# Nanobody variants against a catfish CARD8 protein

The target was caspase recruitment domain-containing protein 8 isoform X5 from Silurus asotus, possibly just one domain of it.

Target sequence: MFIYLSAADFVDKHRDILIQKVSSVMEIADGLLSKEMINDELYSTIRAAATSPEKMRILYTNCLTFRAVKEEYYTILKKKNPHLVDKLENGSSNA

Starting nanobody, numbered sequentially along the chain: QVQLQESGGGLVQAGGSLRLSCAKSGRTDSIFSMGWFRQAPGKEREFVAAIKWLSGSTNYADSVKGRFTILRDKGMNTAYLQMNSLEPEDTAVYYCAALEGNSWDLSDAPFWGQGTQVTVSS

Predicted structure:
């Protein structure tokens, strides 16, 4: 795929796949907390969710409404899940 | 586009209190950082306080720490500056600023209000 997606467009476009595939949700939450983008209360809410998909849904619902948070989330995804990000950016059907 | 509308300025006696409001409208869901600056006659505009919208984390200029509190109400899309123990030196036009980024430095923010006058008499 040669068309560039912004970080925000990427994480919005691939919401369903990212919710199912990303297991490193607390690493993402750690990064957001360290940059003062979320507080301890929201961090604890994410931590308390029983499954990675549920943690991801909380992240999308409560945090990923802001472009600044989407950009940081994408940065952390590229660092922690580089193969998944590469796969989605290139697409298995249009890689 | 984002618009910022300040209100709540006025005349107050030294030692008194005043609350400024800054309502954001338009594409408000993109704004992550908001803050207040002030400019007294003949002086440079100076930072007063800032808040990060989601976390509620705050930052204050040393001159206002302990006296001013920045707050936000996410439901009303409004930031507030609660000003207590006001001194004549707090007299200035107060400006609201906002940006999309996660930053404490709003001096170059793309969105600004028109300003509201605060006058503290002795």
């Amino acid at each position: 795929m040669f068309i560039y997606l912004s970080a925000a467009d990427f994480v919005d476009k691939h919401r369903d796949i990212l919710i199912q595939k990303v297991s490193s949700v607390m690493e993402i939450a750690d990064g957001l907390l360290s940059k003062e983008m979320i507080n301890d209360e929201l961090y604890s809410t994410i931590r308390a969710a029983a499954t990675s998909p549920e943690k991801m849904r909380i992240l999308y619902t409560n945090c990923l409404t802001f472009r600044a948070v989407k950009e940081e989330y994408y940065t952390i995804l590229k660092k922690k899940n580089p193969h998944l990000v590469d796969k989605l950016e290139n697409g298995s059907s249009n890689a | 586009q984002v618009q910022l509308q300040e209100s709540g300025g006025g005349l107050v006696q030294a030692g008194g209190s005043l609350r400024l409001s800054c309502a954001k409208s338009g594409r408000t869901d993109s704004i992550f950082s908001m803050g207040w600056f002030r400019q007294a006659p003949g002086k440079e505009r100076e930072f007063v306080a800032a808040i990060k919208w989601l976390s509620g984390s705050t930052n204050y200029a040393d001159s206002v720490k302990g006296r001013f509190t920045i707050l936000r109400d996410k439901g009303m899309n409004t930031a507030y500056l609660q000003m207590n123990s006001l001194e004549p030196e707090d007299t200035a036009v107060y400006y609201c600023a906002a940006l999309e980024g996660n930053s404490w430095d709003l001096s170059d923010a793309p969105f600004w209000g028109q300003g509201t006058q605060v006058t503290v008499s002795s």

Every structure and binding effect described here was computed, not measured.

## S30L, W53L and E100D

In the starting nanobody, S30 (CDR1) had no steady contact, W53 (CDR2) lay against target F66, and E100 (CDR3) only grazed target R67 and A68. The triple variant was predicted to perform better against the target and became the parent.

L30 now rested on R67, while D100 formed a salt bridge with R67 and a hydrogen bond to the A68 backbone. L53 kept the F66 contact, joined by framework residue M76, and binder D29 gained a backbone hydrogen bond with R67. Binder K52 and W104 lost contacts around target K35 and E36. A closer fit around F66 and R67 may have outweighed those losses, though this variant could not separate the mutations.

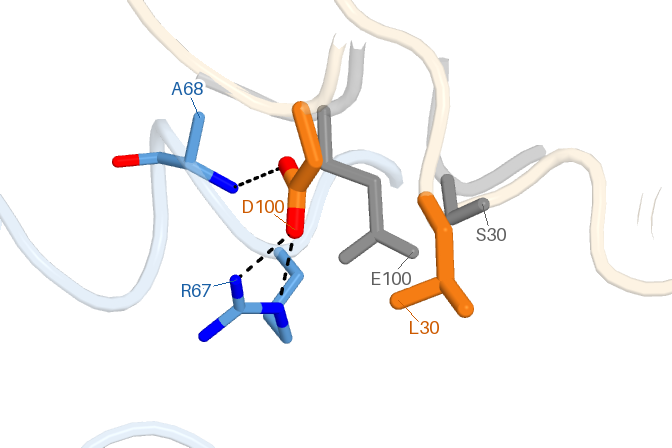
E100D and S30L near target R67 and A68, with old side chains gray, new ones orange and target residues blue. In every panel, a dashed line is a polar contact in that particular model; the text counts only contacts that most of the models share.

## L54F

CDR2 residue L54 sat against target I38, L42, C63 and F66. Changing it to phenylalanine sharply decreased predicted affinity. No reliable pose emerged, but a rigid aromatic ring plausibly fitted this hydrophobic patch less well than branched leucine.

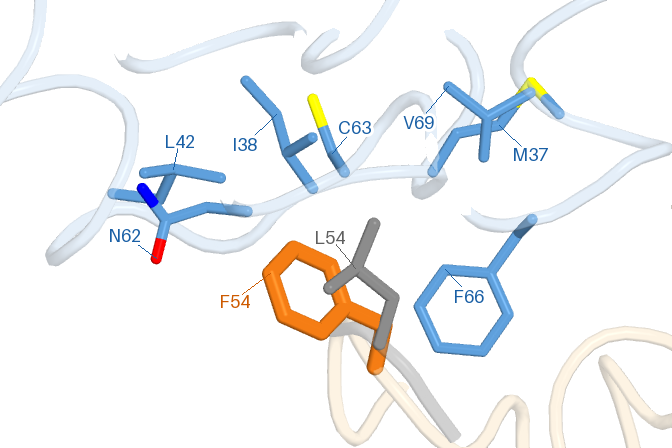
L54F among target I38, L42, C63 and F66.

## D100G

The parent's D100 paired with target R67 and hydrogen-bonded to the A68 backbone. The computed outcome of D100G was essentially no change, and the parent stayed. Glycine merely brushed A68, suggesting that the salt bridge contributed little overall, as is common when water competes for charged groups.

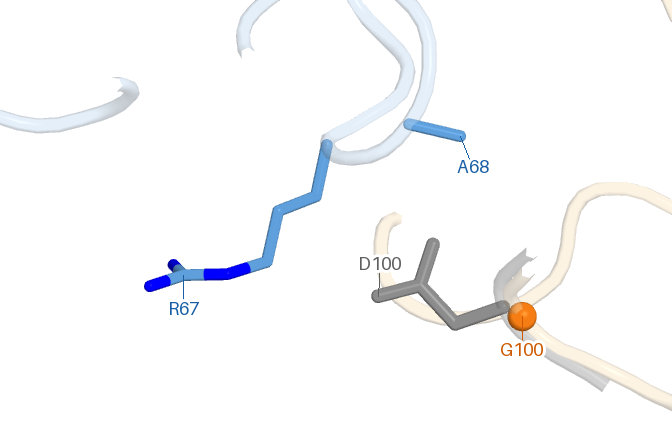
D100G beside target R67 and A68.

## F32L

F32 in CDR1 touched target M37, F66, A68 and V69. By the model's reckoning, the F32L variant was a much weaker binder than the parent. Leucine reached only F66 and A68, and CDR2 contacts shifted too: L53 lost F66, and L54 traded I38 and L42 for M37. The larger ring probably both covered this surface and kept the neighboring loop seated.

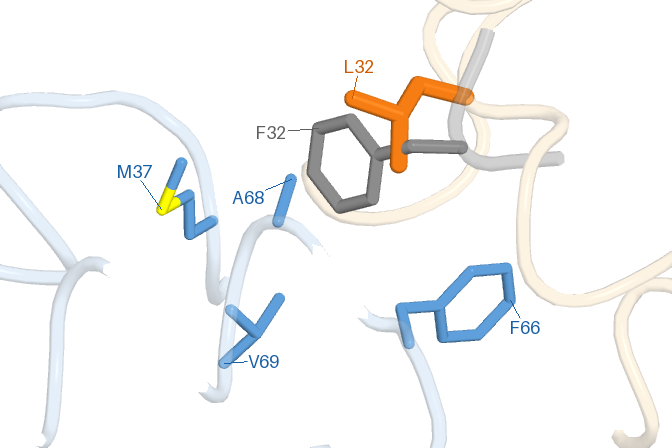
F32L with target M37, F66, A68 and V69.

## L54Q

This mutation put glutamine where binder L54 met target I38, L42, C63 and F66. It badly hurt predicted binding. Q54 hydrogen-bonded to the M37 and C63 backbones but lost I38 and L42. Elsewhere, D100 lost its salt bridge and binder R27 approached the like-charged target R67. The new hydrogen bonds apparently could not replace leucine's nonpolar fit.

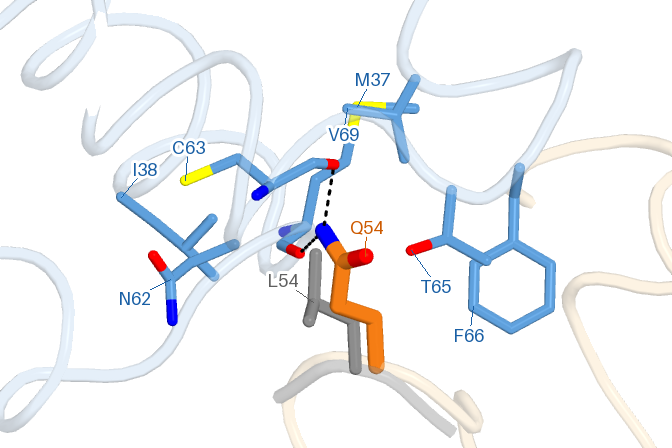
L54Q near target M37, I38, C63 and F66.

## D29H, F32L and D100A

Binder D29 made a backbone hydrogen bond with target R67, F32 covered M37, F66, A68 and V69, and D100 held R67 and A68. With all three replaced, the variant was predicted to perform far worse than the parent. Its pose was too uncertain to interpret. F32L had been damaging alone and could have sufficed, leaving the effects of the other two unknown.

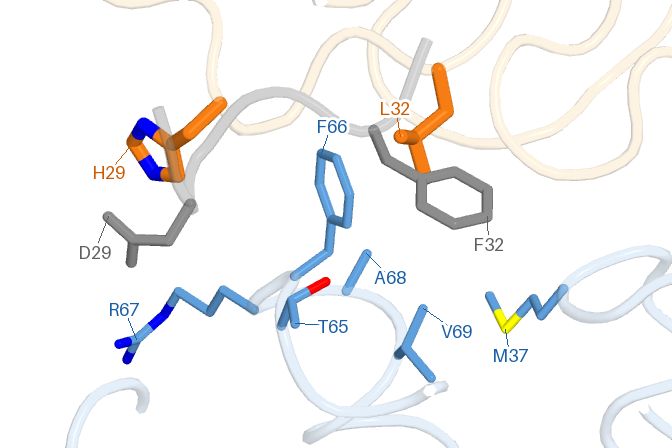
F32L and D29H near target M37, F66, R67 and V69.

## L30V, L54F and D100Q

Binder L30 and D100 both contacted target R67, and L54 occupied the patch around I38 and L42. Together, these mutations greatly decreased modelled affinity. No dependable placement was found. The result resembled that of L54F alone, so it said little about valine at 30 or glutamine at 100.

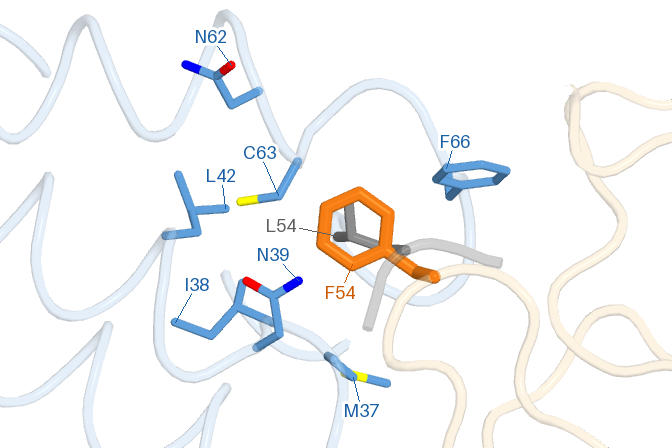
L54F with target I38, L42, C63 and F66.

## I31V

I31 in CDR1 made only glancing contact with target F66. For predicted engagement of the target, I31V was an improvement, and this variant became the parent. V31 remained just as peripheral, and binder K52 lost its salt bridge with target E36. The contacts did not explain the gain.

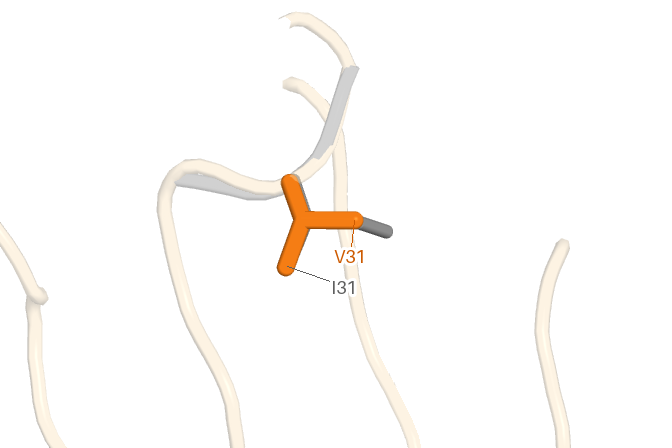
I31V, with no target residue close enough to be drawn.

## S33I

S33, next to F32 in CDR1, had no consistent contact with the target. The model rated the S33I variant a stronger binder than the parent, and the mutation was carried forward.

I33 made no steady contact either, but binder K52 recovered its packing and salt bridge with target E36 and its hydrogen bond to the K35 backbone. The bulkier, beta-branched side chain may have acted indirectly by supporting the neighboring CDR2.

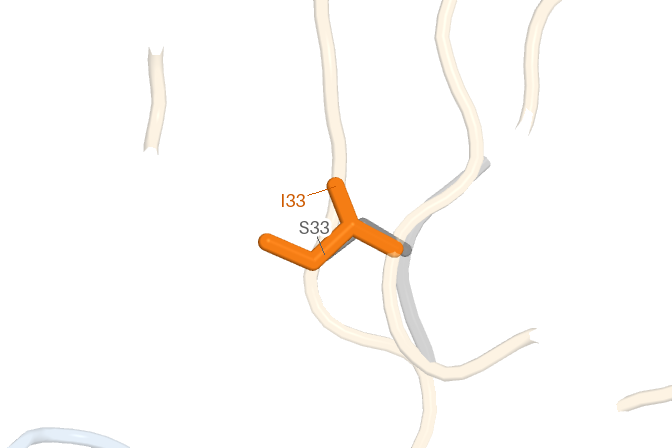
S33I, with no target residue near enough to appear.

## L54A, S55D and S57R

In CDR2, L54 filled its hydrophobic patch and S57 skimmed target E36. S55 lay against M37 and I38 and made backbone-mediated hydrogen bonds with E36 and N39. Replacing all three severely hurt predicted binding.

A54 touched only M37 and F66, while D55 lost the hydrogen bonds and put a negative charge beside E36. R57 formed a salt bridge with E36, but K52 lost its K35 hydrogen bond and E36 packing. An underfilled patch and charge repulsion were both plausible causes.

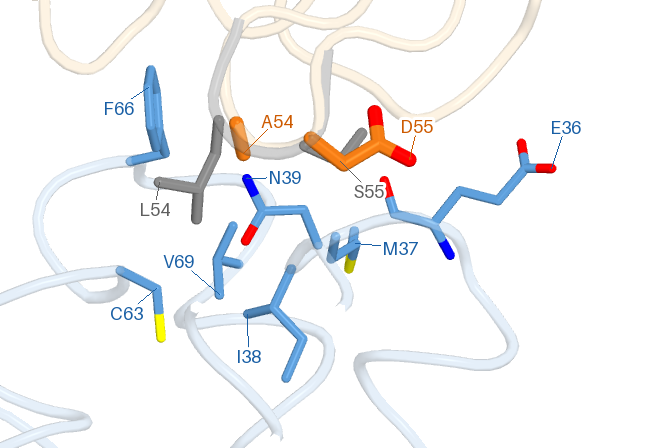
L54A and S55D near target E36, M37, N39 and F66.

## V31W, L54F and G101I

Binder V31 and G101 (CDR3) lay at the margins, by target F66 and A68 respectively, whereas L54 was well engaged with I38, L42, C63 and F66. The variant enlarging all three performed far worse than the parent in the prediction. No trustworthy pose was obtained, and L54F again offered a sufficient explanation.

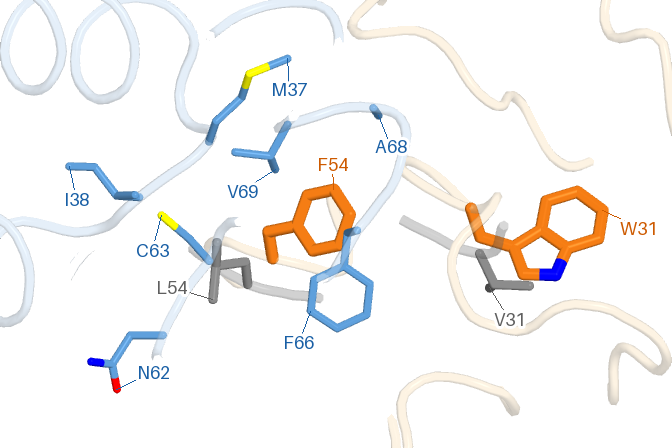
L54F and V31W near target I38, C63, F66 and A68.

## L53D, S57H and N102D

Binder L53 rested on target F66 and S57 grazed E36, while N102 (CDR3) touched M37 and hydrogen-bonded to the K35 backbone. These mutations together lowered computed affinity by a wide margin.

D53 still met F66, H57 reached E36 and N39, and D102 exchanged the hydrogen bond for a salt bridge with K35. Placing a carboxylate against an aromatic ring may have been costly, as may losing the backbone bond, but neither was tested alone.

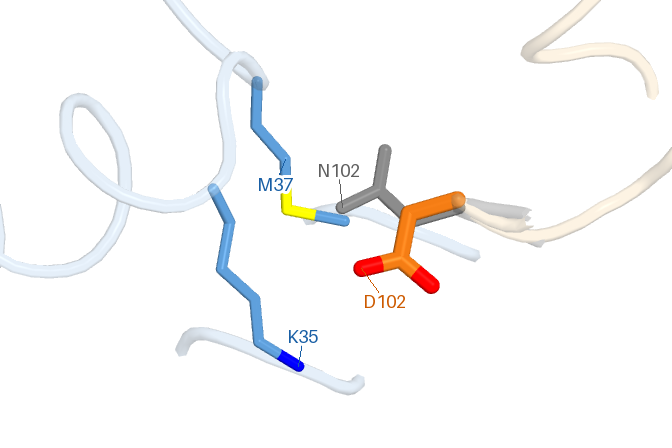
N102D beside target K35 and M37.

## L54F with V31 and I33 present

In the current parent, L54 still contacted target I38, L42, C63 and F66. The predicted outcome of L54F here was a large loss. This time the contacts could be read: F54 kept all of leucine's partners and added N62, but L53 lost F66, and S55 lost M37 and its hydrogen bond to N39. The ring seemed to fit only by displacing its neighbors.

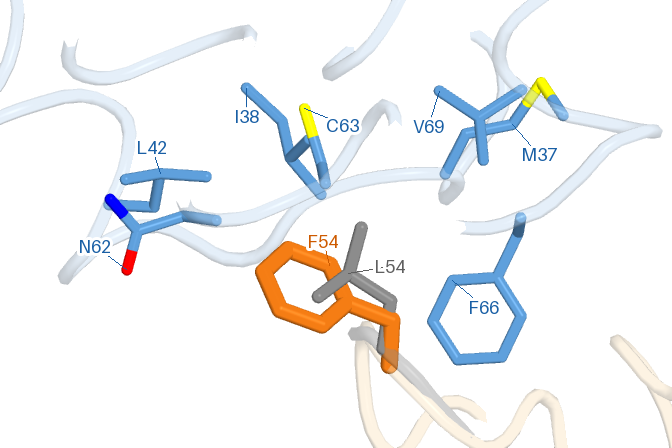
L54F among target I38, L42, N62, C63 and F66.

## L53W

This mutation restored the starting tryptophan where binder L53 touched target F66. According to the model, the variant was a weaker binder than the parent. W53 still contacted F66, but framework M76 no longer did. Leucine probably left room for both side chains, suggesting that W53L had contributed to the first variant's gain.

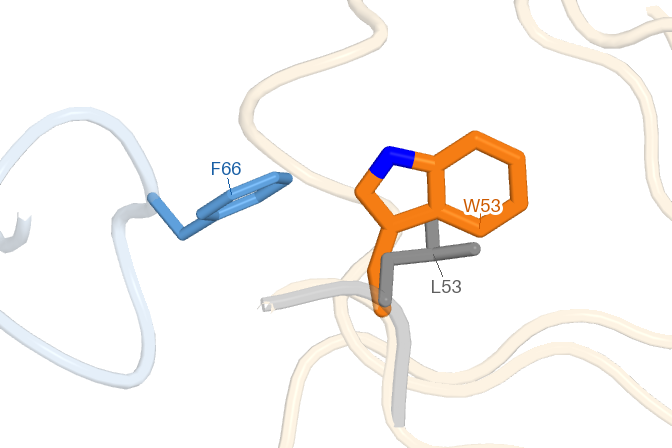
L53W against target F66.

## G101E

Binder G101 only brushed target A68. G101E made no appreciable difference to predicted binding and was not kept. Glutamate gained no firmer contact, consistent with a tolerant position at the edge of the interface.

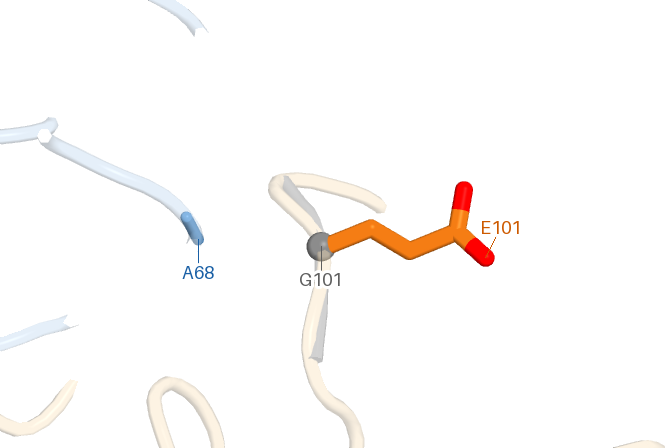
G101E near target A68.

## S57Y

Binder S57 lay just within reach of target E36. The S57Y variant was predicted to perform on par with the parent, which was retained. Tyrosine settled against E36 and N39, but covering these polar residues apparently brought no net benefit.

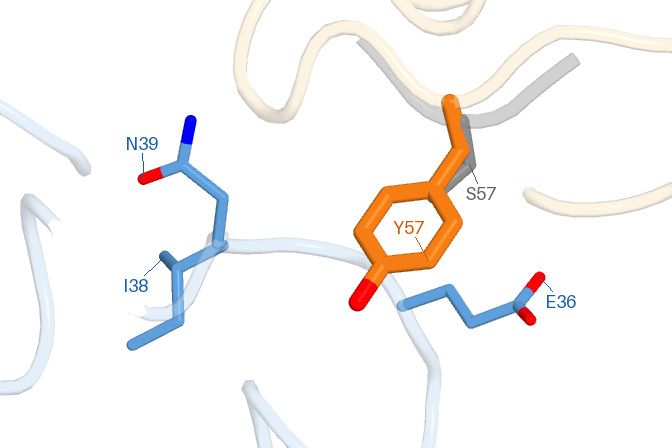
S57Y near target E36, I38 and N39.

## The final design

The best design carried S30L, I31V, S33I, W53L and E100D. It was predicted to bind far better than the starting nanobody, with a confidently modelled interface.

Final sequence: QVQLQESGGGLVQAGGSLRLSCAKSGRTDLVFIMGWFRQAPGKEREFVAAIKLLSGSTNYADSVKGRFTILRDKGMNTAYLQMNSLEPEDTAVYYCAALDGNSWDLSDAPFWGQGTQVTVSS

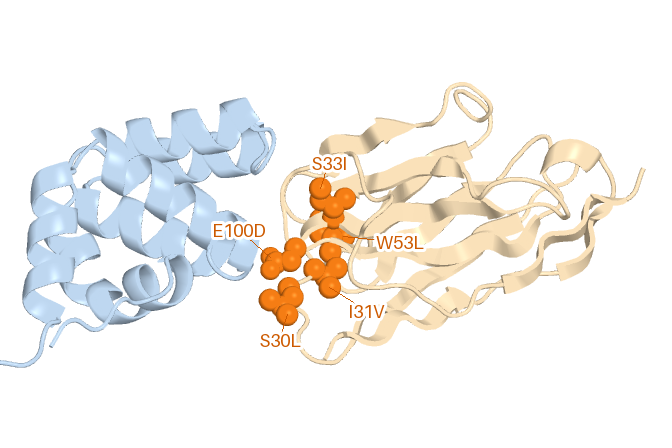
The final complex, with the target pale blue, the binder pale orange and side chains that differ from the start as orange spheres.

## What the target wants from a binder

The predictions favored a closely fitted hydrophobic core around target F66. Binder position 32 preferred phenylalanine, spanning M37, F66, A68 and V69. Position 54 preferred leucine against I38, L42, C63 and F66, and leucine at 53 shared F66 with M76.

Around that core, K52, S55 and N102 supplied polar bonds to the target's K35–N39 stretch, while D29, L30 and D100 met R67, although the D100 salt bridge appeared dispensable. Valine at 31 and isoleucine at 33 were favored despite little or no direct contact. Tyrosine at 57 and glutamate at 101 were merely tolerated.

The predictions argued against shrinking F32, placing an aromatic or polar residue at 54, or returning tryptophan to 53. Acidic residues at 53, 55 and 102 were suspect, though tested only in combinations. Extra hydrogen bonds or salt bridges never rescued a variant with a disturbed core.